# Minibinder recognition of an actinomycete DUF190 protein

The binder covered a largely hydrophobic stretch of β-sheet on a DUF190 domain-containing protein from Actinomycetes, together with a leucine-rich helix and nearby loops bearing acidic side chains.

Target sequence: MRPTGPALRVTIFIGENDTWHHKPLHSEIVHRAHAAGLAGASVFRGIEGFGASSLIHTSRLLSLSEDLPVAVVIVDTEERVRAFLPQLDELVAEGLVILDDCEVVRYVGRGPKEPR

Starting minibinder, 93 residues: SPKLSKKQQEELAKETEESMAKGVDLLKQLSGKDPEASALKIDIGFFLMFLLTAFAPEKLSKIPVEMLDEIREFQKENIEEFKKKAEEIKARN

Structure prediction before any mutation:
Amino acid sequence: MRPTGPALRVTIFIGENDTWHHKPLHSEIVHRAHAAGLAGASVFRGIEGFGASSLIHTSRLLSLSEDLPVAVVIVDTEERVRAFLPQLDELVAEGLVILDDCEVVRYVGRGPKEPR
Amino acid sequence: SPKLSKKQQEELAKETEESMAKGVDLLKQLSGKDPEASALKIDIGFFLMFLLTAFAPEKLSKIPVEMLDEIREFQKENIEEFKKKAEEIKARN
């Protein structure tokens, strides 16, 4: 189901090389989100940010970690996100999970116009 | 390239835990309803996870000693920047 209107955004911060049963943890989270029928899940790596540019520009320090952080972002209704949280409690032993209110204003599958 | 001594590892571990505690405290103060607060929480989240992965206790012995000052400055500067932005958001609300 594709939610419009009020929604929750869950952001899950984990290491990019974290595993669950020998598979990438971020991939397992995405798989379980899909199996639970959530609207979508995306994995992001923090390359550069507007408010935290000094954090990202410290490329020398990035070489200290084999496991750079990634964020898995899921947006769905409050009901579906909260029903999914127990799976995150199981999967994310060390990490950070943040919930934020948001609103899905539009969900459109095609472009509006042309020509050239 | 010399690595951190045991004493330096202990000091950095303590400093890193303090930085993480400050970051977590800022996350608790920021409202999820303010768009700038939400963006700042993402930045803090990446910072905290970087500290957790790069400076886990078992990794400290592998850190070159010449990077210690840069690591301390990195943690301090980011915490100071996060606090500044949090205050700006709070003053606006």

Binder helix 2 laid F46 and M49 against target F13 and P69, while helix 4 covered target L61 and L64. All structures and binding effects described here were predicted by computation, and none was measured. Each variant was made from, and compared with, the baseline, meaning the best design up to that point.

## L52R

With L52R, predicted binding was essentially unchanged, and the baseline stood. The helix 2 leucine had rested against target E94. Arginine hydrogen-bonded to that residue's backbone and formed a salt bridge with target D18, gains perhaps offset by the cost of stripping water from charged groups.

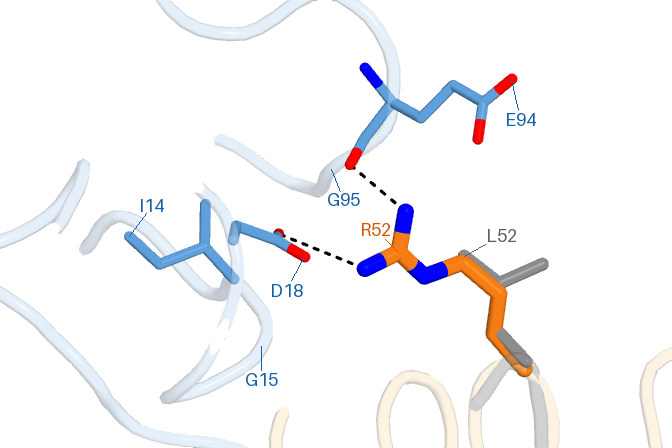
L52R near target D18 and E94, with the old side chain gray, the new one orange and target residues blue. Here and below, any dashes link polar atoms that lie close in one sampled model; the text follows the consensus of the predictions, so the two can differ.

## T53Y/K59Y/K85T

With T53Y/K59Y/K85T, computed binding came out far weaker, and the set was dropped. Binder T53, on helix 2, had hydrogen-bonded to the backbone of target D67, while both lysines only grazed target loops. Tyrosine may have been too bulky at position 53, but no reliable complex emerged to show which change was responsible.

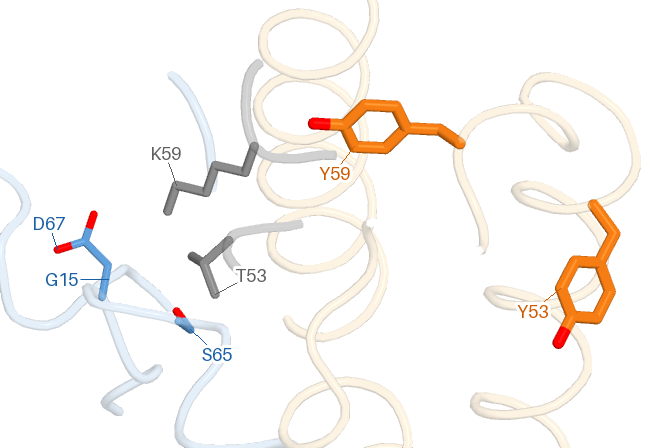
T53Y and K59Y overlaid on the baseline pose, with target G15, S65 and D67.

## E70L

The E70L variant was expected to bind about as tightly as the baseline and was not kept. On helix 4, leucine exchanged the glutamate's salt bridge with target R60 for nonpolar contact and still touched target L61. The charge pair therefore seemed replaceable.

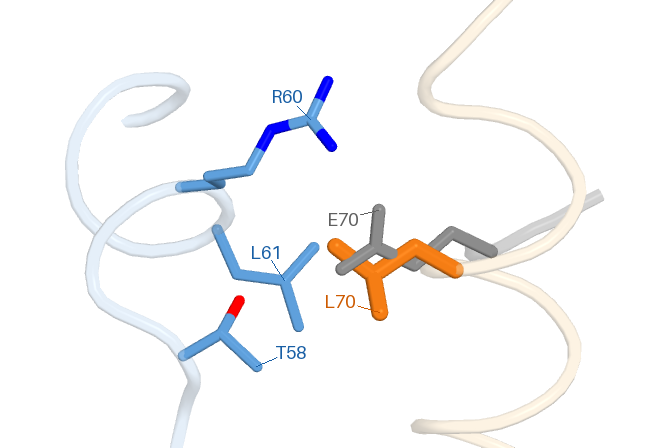
E70L beside target R60 and L61.

## L48V/T53E

When L48V/T53E was applied to helix 2, predicted binding strengthened, and this became the baseline. Valine, like leucine before it, only brushed target L96. Glutamate lay against target D67 without the threonine's hydrogen bond, its charge close to those of target D18 and D67. Like charges normally repel, so the contacts did not explain the gain, and neither change was tested alone.

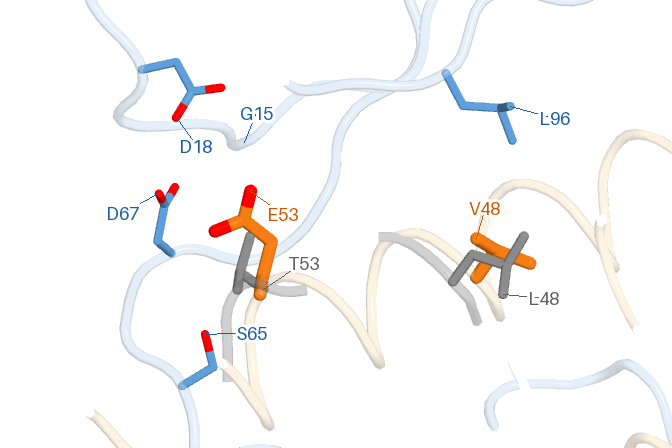
T53E and L48V with target D18, D67 and L96.

## K41Y/F82L

With K41Y/F82L, modelled binding was far weaker, and both changes were discarded. Binder K41, on helix 2, had lain against target I98, hydrogen-bonded to the L99 backbone and paired with D100, whereas binder F82 had no lasting target contact. Losing the lysine's charge was a plausible cause, though the variant could not be placed with confidence and F82L might have disturbed the binder's fold.

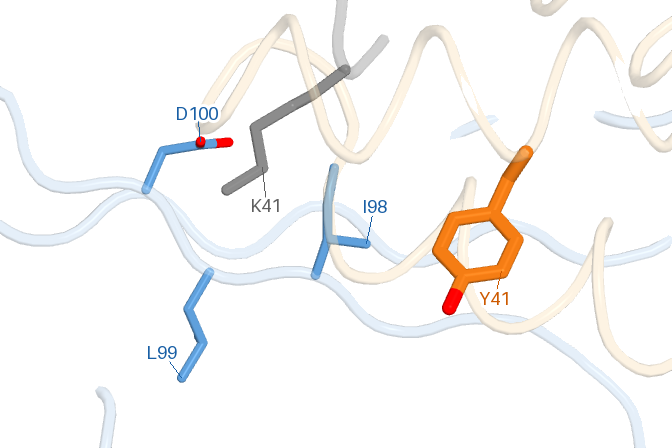
K41Y overlaid on the baseline pose, with target I98, L99 and D100.

## G45L/E53H

The G45L/E53H variant was expected to bind far less tightly and was set aside. Binder G45 had skimmed target F13 and L96, and binder E53 had touched target D67. Replacing glycine with leucine could wedge helix 2 away from the sheet, but the binding mode was uncertain and histidine may have contributed.

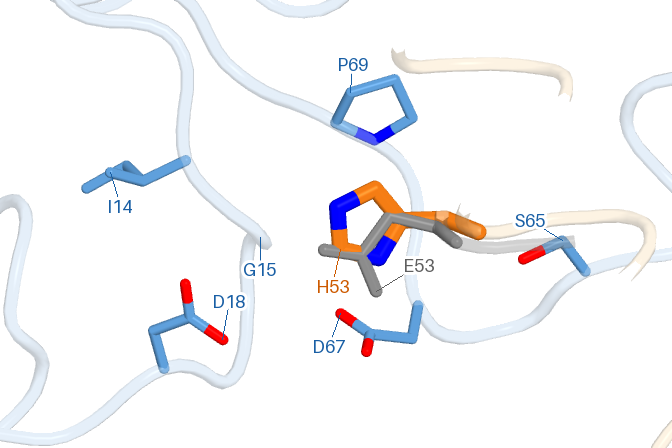
E53H among target G15, D18, D67 and P69.

## F46W/M49A/F74I

Under F46W/M49A/F74I, predicted affinity held roughly steady, leaving the baseline in place. Tryptophan occupied the phenylalanine's site by target F13 and P69. Alanine lost the methionine's reach to target I14, G95 and L96, and isoleucine kept target L61 but lost L55. Elsewhere, binder K59 gained a salt bridge with target D67, so gains and losses may have cancelled.

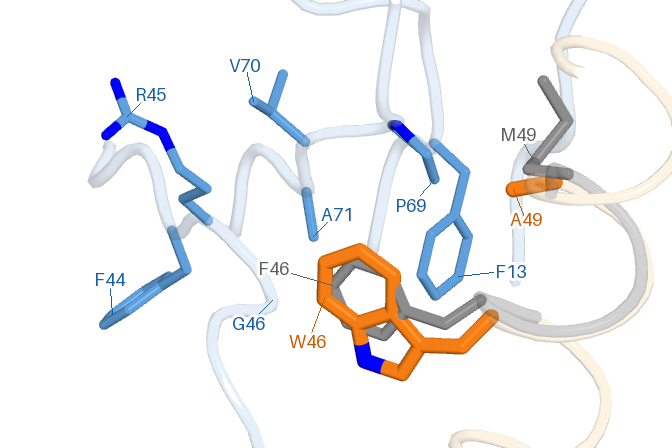
F46W and M49A with target F13, P69 and A71.

## F50W

With F50W, computed binding about equalled the baseline's, and phenylalanine stayed. The larger ring on helix 2 still met target L61 and P69 but no longer L55 or L68. New helix 4 contacts with target I56 and R60 may have compensated.

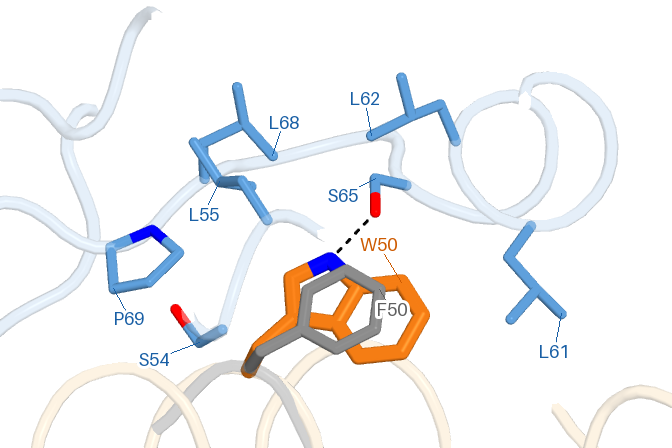
F50W among target L55, L61, L68 and P69.

## K41D/F46W/M67R

With K41D/F46W/M67R, the binder was expected to bind far less tightly, and the set was rejected. No dependable pose was found. Aspartate would put a negative charge where lysine had paired with target D100, and arginine a positive one where the helix 4 methionine had covered target R60, L61 and L64. Either repulsion seemed a likelier cause than the previously tolerated tryptophan.

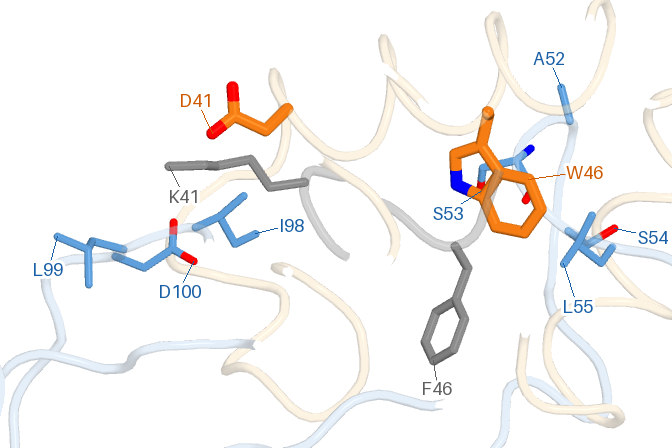
F46W and K41D overlaid on the baseline pose, with target A52, L55, I98 and D100.

## F46W

When F46W was applied alone, predicted binding strengthened, and the change was carried forward. Tryptophan touched the same target residues as phenylalanine: F13, R45, G46, P69, V70 and A71. Its broader ring probably filled this site more fully. Farther away, hydrogen bonds appeared from binder G32 to target D101 and from binder S38 to target D100.

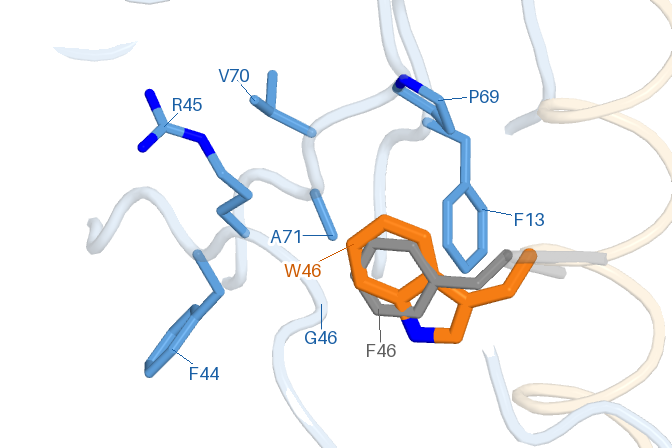
F46W against target F13, R45, G46, P69, V70 and A71.

## L52R with W46, V48 and E53 present

With L52R on this baseline, modelled binding again came out about equal, and leucine remained. Arginine kept the leucine's contact with target E94 and added bonds to its backbone and to target D18, while binder M67 lost touch with target L61. The extra polar contacts brought no evident net benefit.

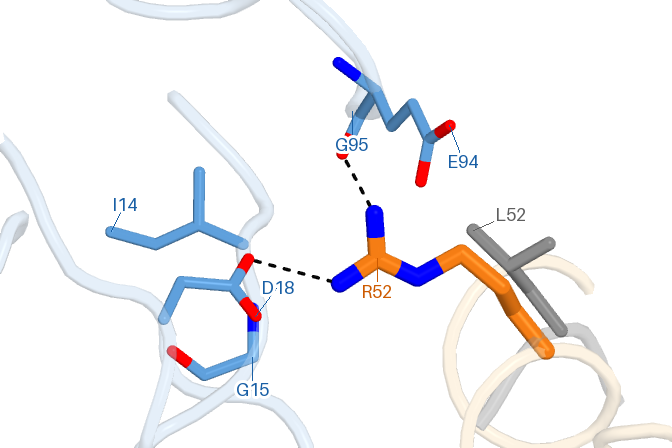
L52R with target D18, E94 and G95.

## G32W/K33R/F74H

The G32W/K33R/F74H variant was expected to bind less tightly and was dropped. In the binder loop, tryptophan added contact with target L8 and L99, and both new residues preserved the bonds to target D101. Histidine still met target L61. Its polarity may have suited that leucine poorly, or replacing glycine may have strained the loop, but the contacts showed no clear cause.

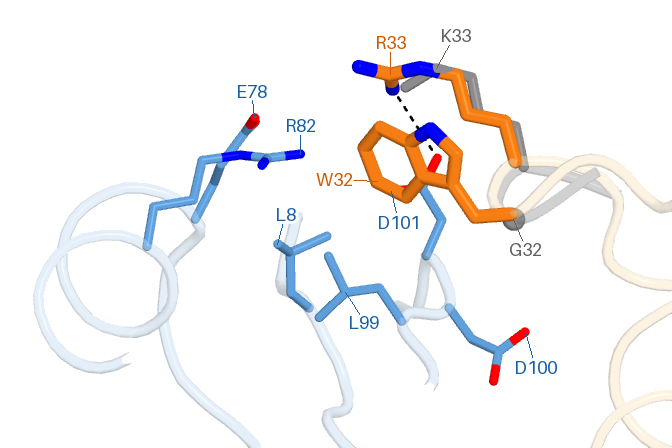
G32W and K33R near target L8, L99 and D101.

## F74L

After F74L, predicted binding persisted almost unchanged, and the baseline was retained. Leucine met target L61 as phenylalanine had, suggesting that this helix 4 position did not require an aromatic ring.

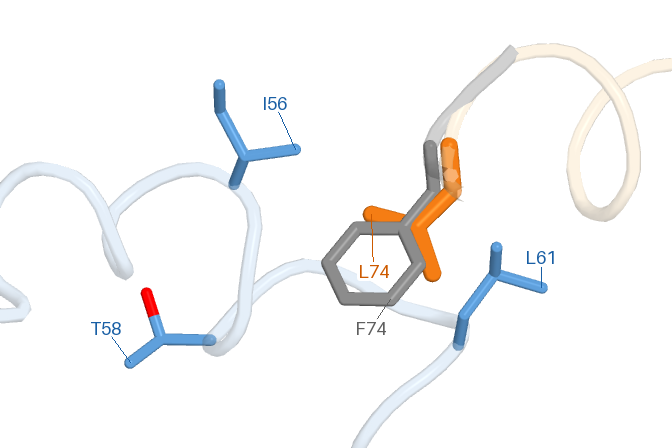
F74L beside target I56, T58 and L61.

## S38E/M49Y/F82Q

With S38E/M49Y/F82Q, computed binding came out far weaker, and none of the changes was kept. Glutamate could repel target D100, the serine's hydrogen-bond partner. Rigid tyrosine might not fit where flexible methionine had nestled among target F13, I14 and P69, and glutamine removed a ring lying against target A52 and S53. The variant gave no trustworthy complex, and these explanations could not be separated.

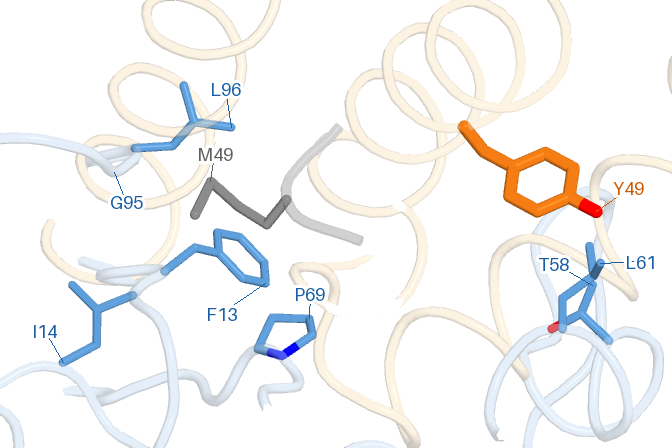
M49Y overlaid on the baseline pose, with target F13, I14, P69 and G95.

## L27I/G32A/L52R

With L27I/G32A/L52R, the binder was expected to bind more tightly, and the set was adopted. On helix 1, isoleucine kept target I98 but released L96, and in the loop alanine preserved the backbone hydrogen bond to target D101. Where leucine had simply touched target E94, arginine bonded to its backbone and formed salt bridges with both E94 and D18. That pairing may have helped, but L52R alone had twice been neutral, so the credit belonged to the combination.

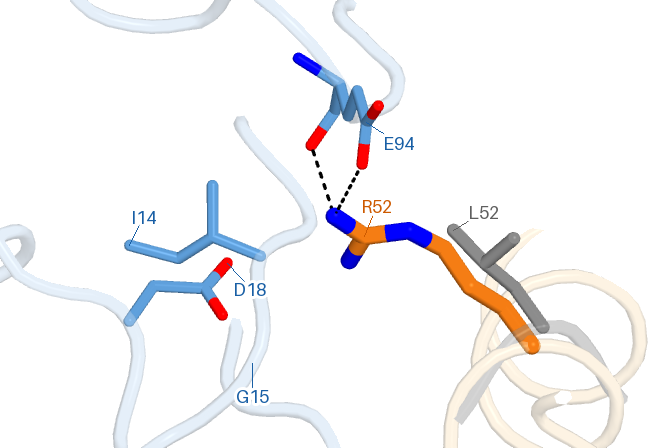
L52R with target I14, G15, D18 and E94.

## D43Q/N78D

When D43Q/N78D was applied, predicted binding weakened, and the baseline was kept. Binder D43, on helix 2, had lightly touched target A52 and L55, whereas glutamine made no lasting contact. On helix 4, aspartate traded the asparagine's glancing contact with target L55 and I56 for a hydrogen bond to target S54. Binder E53 also lost touch with target G15. The new bond may not have repaid these losses and the cost of bringing a charge against the target loop, though neither change was tested alone.

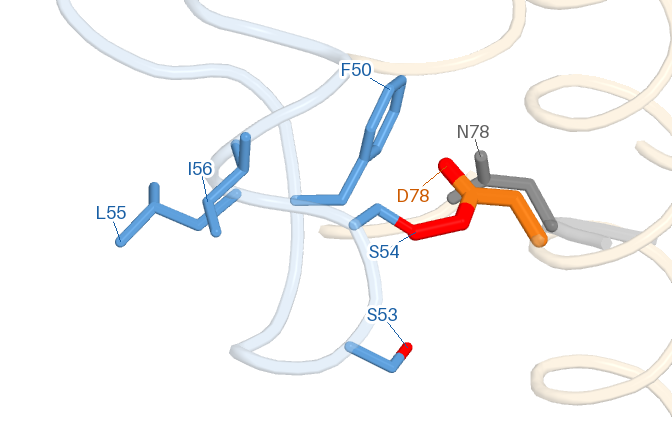
N78D beside target S54, L55 and I56.

## The resulting design

The best design carried L27I/G32A/F46W/L48V/L52R/T53E. Its interface was modelled with confidence, and its predicted binding was far better than that of the start.

Final sequence: SPKLSKKQQEELAKETEESMAKGVDLIKQLSAKDPEASALKIDIGWFVMFLREAFAPEKLSKIPVEMLDEIREFQKENIEEFKKKAEEIKARN

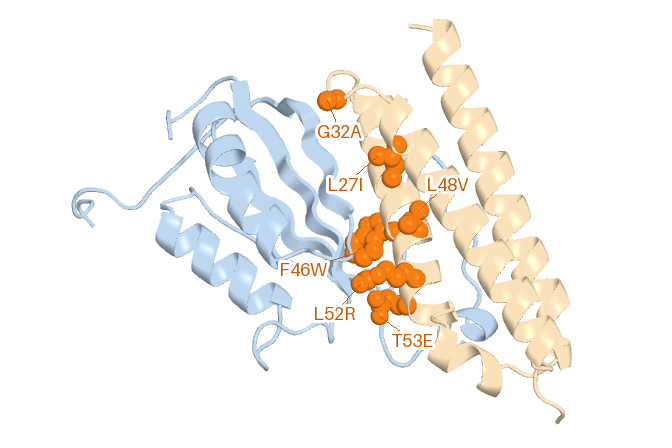
The final complex, with the target pale blue, the binder pale orange and side chains that differ from the start as orange spheres.

## What this target wants from a binder

The predictions favored a hydrophobic center on helix 2, with tryptophan at binder position 46 and methionine at 49 over target F13 and P69. Binder F50, F55, M67, I71 and F74 gave the target's leucine-rich helix a nonpolar cover. There was some latitude in that region, since F50W, E70L and F74L each made little difference.

Around this center, the favored design met target acids with complementary groups: binder K41 and S38 at D100, K33 at D101, K59 at D67, and R52 at D18 and E94. The arginine was favored only alongside binder I27 and A32. Binder E53, favored together with V48, was an unexplained exception to the charge matching.

The least favored variants put bulky residues at binder positions 45, 49 or 53, removed K41, or introduced like charges near target D100 or R60. Each of these came with other changes, so the predictions argued for avoiding them as likely risks whose individual costs remained unknown.